# Design review: a minibinder for a bacterial NIPSNAP domain-containing protein

Target sequence: MRRNRTDPPRPDVLRDGPAGVRRGLPRCATLTLTFSGGVRMIYELRTYNLTANSVPEVERRFAEKIEARTKLSPLVGFWHTEIGPLNQIVHLWAYESLQQRADVRTRAIADGIWPPDITEFAVSMESDILLGSPVNDPLDGPREWGNLYELRMYTFPSGTVRSVMQQFSEQAAKRLEMYPGCFFMSDLGQLNRFYQLWPYKDWAHRDEMRAIYLKEGIWPAHTDVSAVHQLVRHMVPASFSPLH

Starting binder sequence: MSEFSDEERASILEQFDEHFDELEEVGWGDFETDAFIDASVRRNAARLGLDEEELEEMRELARGLRRRRREAA

The site on this NIPSNAP domain-containing protein comprised a long loop including L31, L33, F35 and R40, a shorter loop from S133 to D137, and a helical surface from R162 to E177. The 73-residue binder laid helix 1 mainly along the long loop, while helix 2 crossed all three regions and helix 3 made little contact. All structures and outcomes described here were predicted by computation, and none was measured experimentally.

## Helix 2 and the target's loops

The first design combined L23->R, A39->E and R63->E. In the starting binder, L23 rested against target V39 and P134, A39 met target V135, and R63 had no consistent partner. The design ranked far worse than its parent sequence and could not be placed reliably on the target. Putting charges at nonpolar contacts probably hurt, although the effects of the replacements could not be separated.

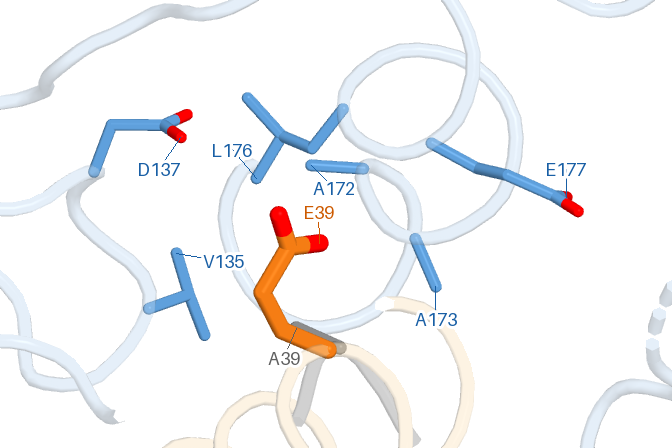
A39->E overlaid on the parent's pose near target V135, D137, A173 and E177, with the old side chain gray, the new one orange and target residues blue. Dashes in these pictures mark polar contacts in a single prediction; only those that persist from model to model count as bonds in the text.

N44->W replaced a helix 2 asparagine that lay against target L33 and T34 and hydrogen-bonded to the T34 backbone. Predicted binding was much weaker, with no dependable arrangement of the complex. The bulky indole presumably could not reproduce the small amide's close fit to the loop.

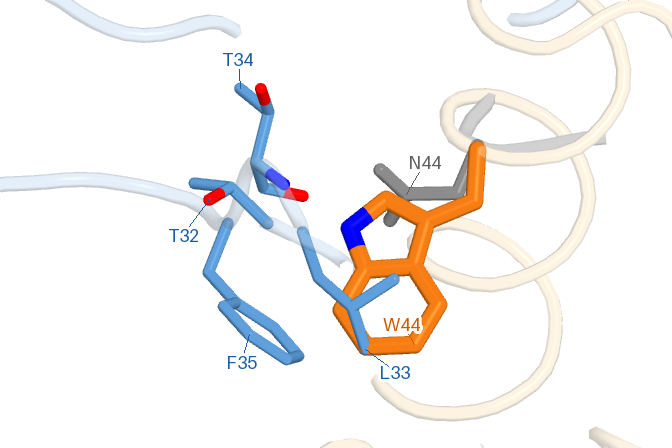
N44->W overlaid on the parent's pose, beside target T32, L33, T34 and F35.

N44->E exchanged the same asparagine, with its bond to target T34, for an acid. This design scored far below the parent sequence, and its binding mode was unresolved. Glutamate is longer than asparagine and, when charged, cannot donate a hydrogen bond. Together with the tryptophan result, this suggested that both the size and the bonding pattern of the amide mattered.

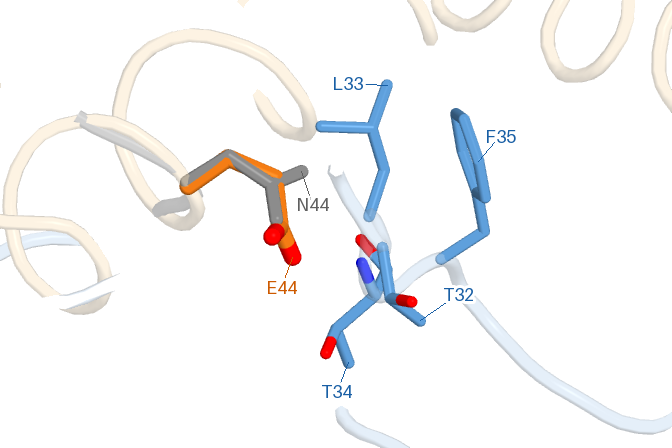
N44->E superimposed on the parent's pose, with target T32 through F35.

## Helices 1 and 3 along the long loop

R59->L put a hydrophobic residue on helix 3, where the arginine had made no lasting contact with the target. The design ranked about level with the parent sequence and was not kept. Leucine found no partner either. The binder shifted, bringing its W28 against target R40 but losing the bond from its S11 to the target L31 backbone, among other changes that may have offset one another.

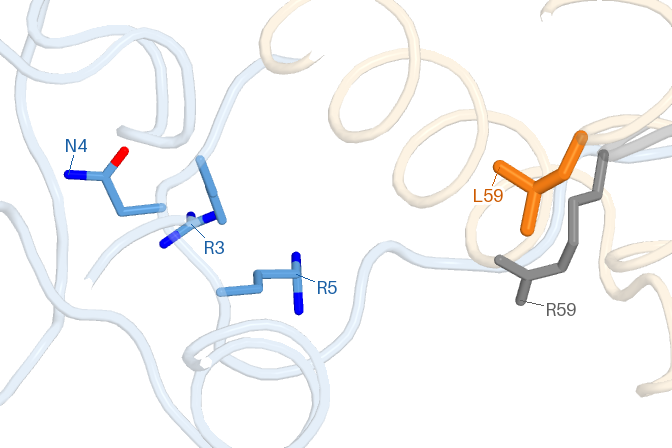
R59->L, shown with target R3, N4 and R5.

Q15->D altered a helix 1 glutamine that hydrogen-bonded to the backbone of target L31 and L33 and leaned on L33 and F35. The replacement was expected to reduce affinity, and it left the binder's position uncertain. Aspartate is shorter and lacks the amide's donor group, so it probably could not bridge the same backbone atoms.

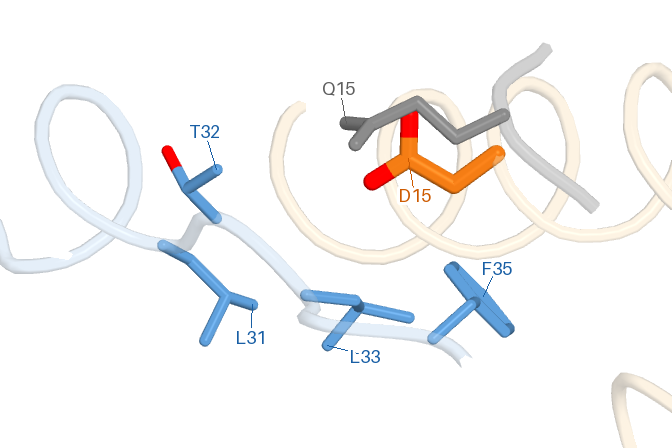
Q15->D, shown with target L31, T32, L33 and F35.

L48->M, E54->W and M58->W were introduced together. Binder L48 had grazed target L31, T32 and L33, E54 had just reached target R27, and M58 had sat against target L33. The combination scored far below the parent sequence and gave no trustworthy pose. The tryptophans may have crowded the loop or disturbed the binder's own helical packing, but no single replacement could be blamed.

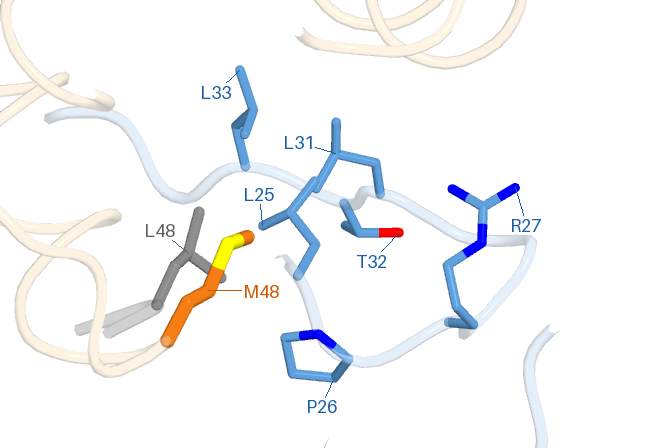
L48->M, shown with target L25 through R27 and L31 through L33.

F16->D replaced the helix 1 ring that nestled against target L33 and F35. Predicted binding became far weaker, and no well-defined complex emerged. A carboxylate is costly to remove from water, and these hydrophobic target side chains likely offered nothing in return.

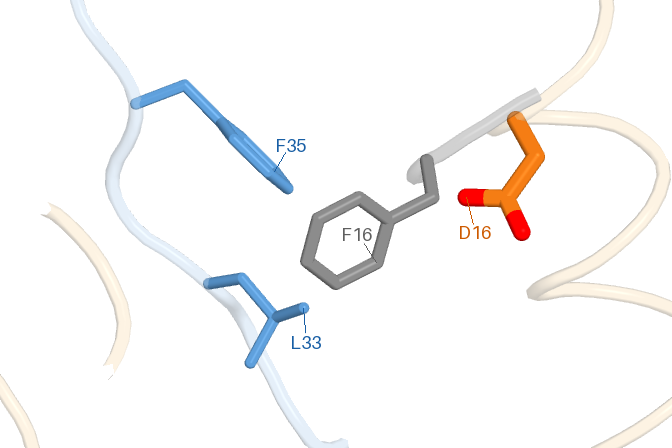
F16->D overlaid on the parent's pose, next to target L33 and F35.

## The flanks of the interface

Another design carried E22->H, D34->F and R42->E. Binder E22 had brushed target V39 and R40, and D34 had no regular partner. Binder R42 had lain across target A173, K174 and E177, forming a salt bridge with the last. The design ranked far worse than the parent sequence, and its contacts could not be assigned with confidence. Repulsion between the new E42 and target E177 was one plausible cause, though it was not tested alone.

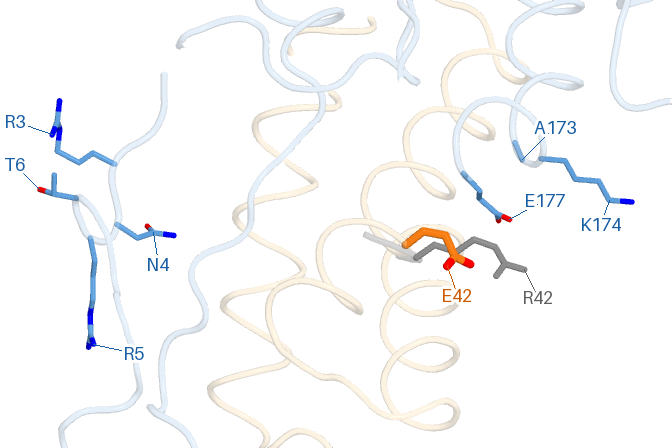
R42->E, shown with target A173, K174, E177 and R3 through T6.

L23->E changed only the binder leucine that touched target V39 and P134. It was expected to reduce affinity sharply, and the binder had no reliable placement. The valine and proline probably needed a nonpolar neighbor, a reading also consistent with the earlier design containing L23->R.

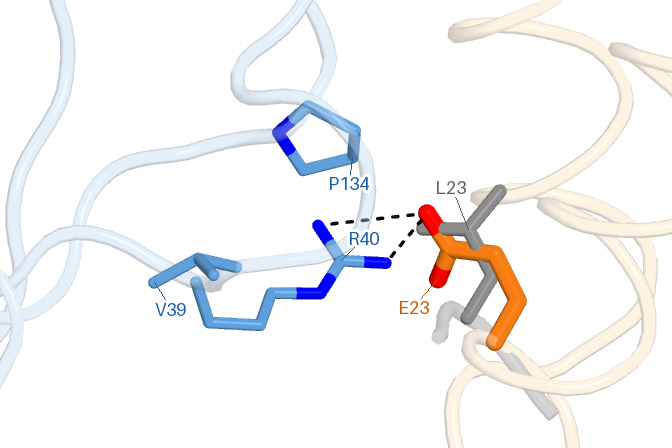
L23->E, shown with target V39, R40 and P134.

D51->A removed an acid from the binder loop between helices 2 and 3, where it had no persistent target contact. The design scored below the parent sequence, which was still the starting binder. Alanine made no contact either, but the pose moved: binder A35 left target S169, binder M58 left target L33, and binder E22 settled against target R40. Local contacts did not explain the result; the aspartate may have helped to shape the turn.

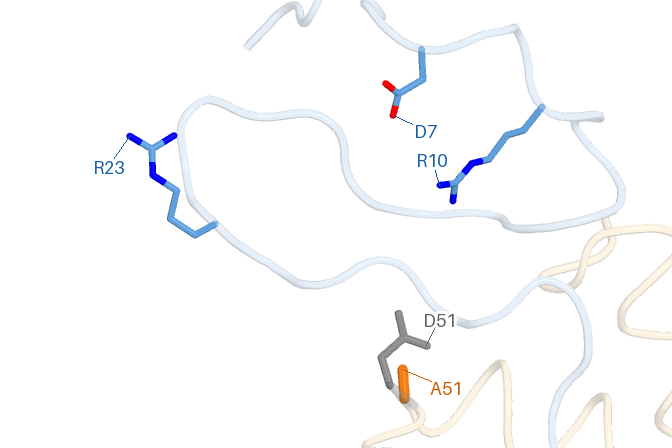
D51->A, shown with target D7, R10 and R23.

## Helix 2 against the target's helical surface

F31->H replaced a phenylalanine near the start of helix 2 that had rested on target E170. Predicted binding was stronger, and this design became the parent sequence. Histidine hydrogen-bonded to target E170 and lay against Q166. The pose also adjusted, adding a salt bridge from binder E22 to target R40 and contact between binder W28 and target M185. A polar ring apparently suited this polar surface better than a purely hydrophobic one.

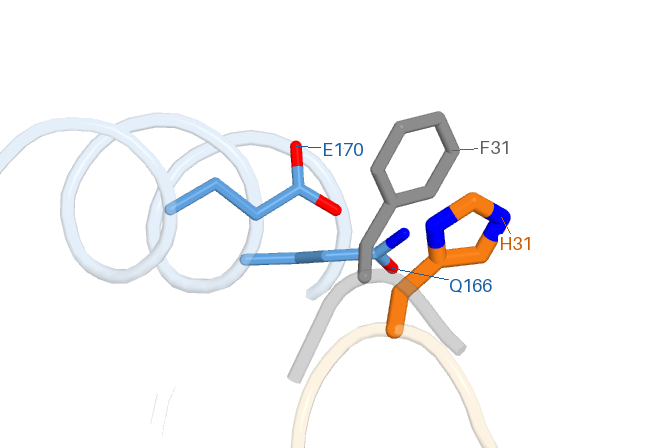
F31->H, shown with target Q166 and E170.

E32->I changed the adjacent binder glutamate, which formed a salt bridge with target R162 and touched Q166. Predicted binding was essentially unchanged, so the parent sequence stayed. Isoleucine had no stable target contact. In the shifted pose, binder D30 paired with target R162, perhaps compensating for the lost bridge, while helix 1 traded some contacts along the long loop.

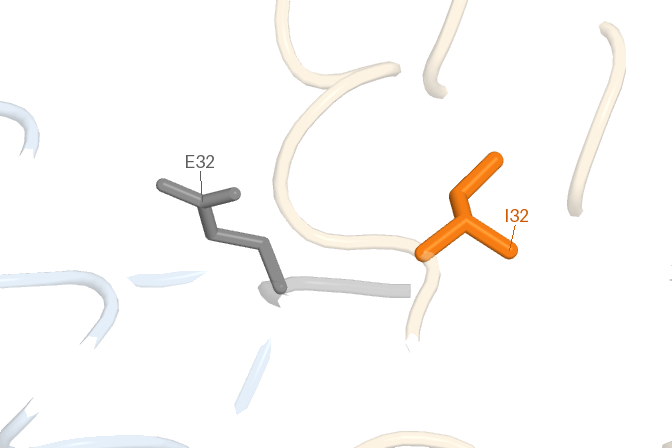
E32->I with the parent binder overlaid on the new pose and no target residue near enough to draw.

## Contacts spanning the long loop and the helical surface

F16->W, E32->D and A39->S came as a set. Binder F16 had contacted target L33 and F35, E32 had engaged target R162 and Q166, and A39 had sat against target V135 and A173. The design ranked worse than the parent sequence. Tryptophan kept the old ring's partners, but aspartate made no regular contact and serine only skimmed its neighbors. The pose shifted, and binder S11 lost its bond to target L31. Looser helix 2 contacts or the larger ring could have been responsible.

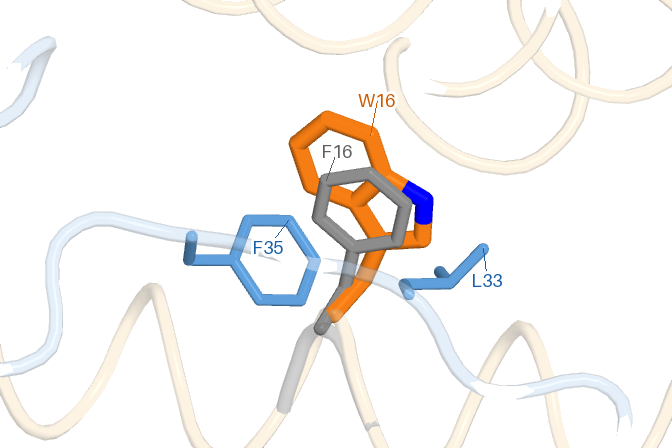
F16->W, shown with target L33 and F35.

The next design combined F16->Y, R42->H and L50->Y. Binder F16 had lain against target L33 and F35, and L50 had lightly touched target R27. Binder R42 had bridged to target E177 while sitting near the like charge of K174. The design scored above the parent sequence, and all its replacements were carried forward. Y16 preserved the ring's contacts, and Y50 only grazed target L31. H42 stayed against target A173, K174 and E177 and hydrogen-bonded to E177. A mostly neutral histidine may have eased repulsion from K174, but its contribution was not isolated.

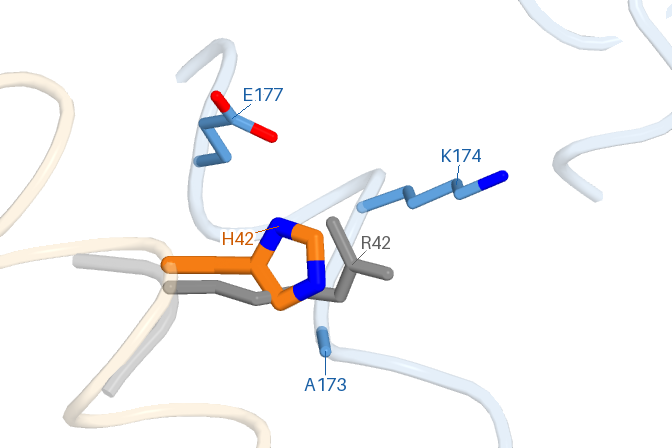
R42->H, shown with target A173, K174 and E177.

Q15->Y, L48->F and E54->Q followed. Binder Q15 had bonded to the backbone of target L31 and L33, L48 had marginal contact with target L25 and L33, and E54 had no steady partner. This set was expected to reduce affinity greatly and was dropped. F48 reached target T30 and L31, but Y15 merely brushed L31 and T34, and binder Y16 lost target L33 as the pose moved. As with Q15->D, removal of the backbone-binding amide was a likely cause, although the other replacements may have contributed.

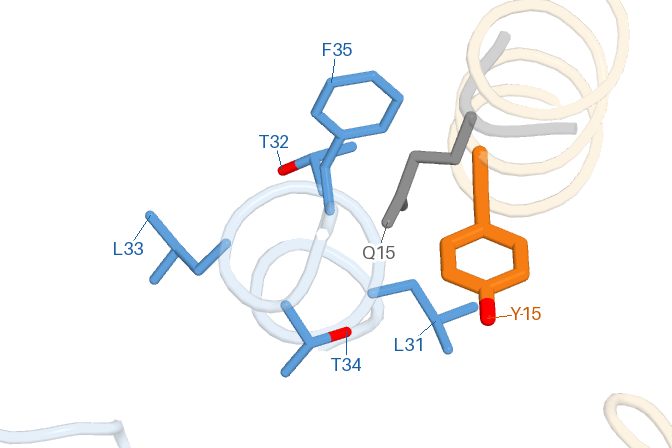
Q15->Y, shown with target L31 through F35.

E32->M replaced a glutamate whose contact in the current parent sequence was a salt bridge to target R162. The design ranked better and became the new parent sequence. Methionine settled against target P134, Q166 and S169, while binder E8 lost contact with target L31 and binder H42 lost its hydrogen bond to target E177. The long, flexible side chain probably reached a surface that branched isoleucine and short aspartate had not, so hydrophobicity alone seemed insufficient.

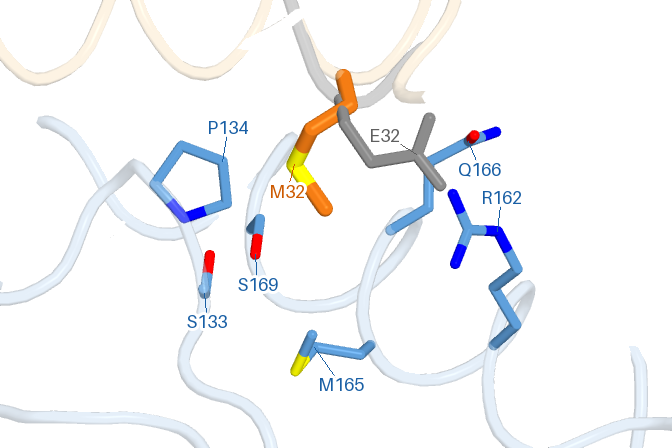
E32->M, shown with target P134, R162, M165, Q166 and S169.

## The start of helix 3

E53->A trimmed a helix 3 glutamate that had no sustained contact with the target. The design scored about the same as the parent sequence and was not adopted. Alanine likewise stayed out of the interface, suggesting that this side chain mattered little to recognition.

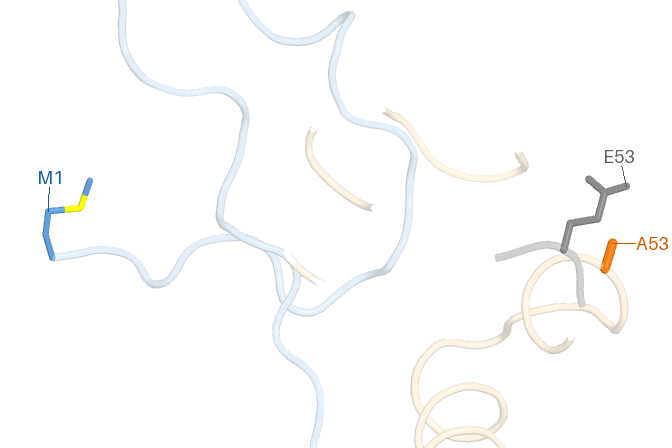
E53->A, shown with target M1.

## The interface as a whole

The best design carried F16->Y, F31->H, E32->M, R42->H and L50->Y. It ranked far better than the starting binder, and its interface was predicted with confidence.

Final binder sequence: MSEFSDEERASILEQYDEHFDELEEVGWGDHMTDAFIDASVHRNAARLGYDEEELEEMRELARGLRRRRREAA

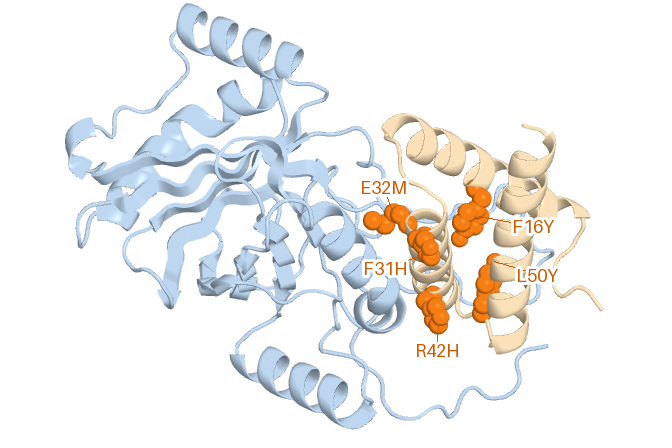
The final complex, with the target pale blue, the binder pale orange and side chains that differ from the start as orange spheres.

Along the target's loops, the predictions favored backbone hydrogen bonds flanked by nonpolar packing. That meant keeping the binder's amides, Q15 for target L31 and L33 and N44 for target T34. It also meant phenylalanine or tyrosine at binder position 16, against target L33 and F35, and leucine at 23, against target V39 and P134. Binder W28, F36, R43 and R47 held contacts in both the starting and final designs but were never varied.

Toward the target's helical surface, the predictions favored a hydrogen-bonding histidine at binder position 31 and a long, flexible methionine at 32. Alanine at 39 and histidine at 42 belonged to the best design, though those positions were changed only in combinations. The choices to avoid were acids at the hydrophobic contacts of positions 16 and 23, acids or large rings in place of the amides, and, more tentatively, an acid facing target E177 or added bulk at binder positions 54 and 58.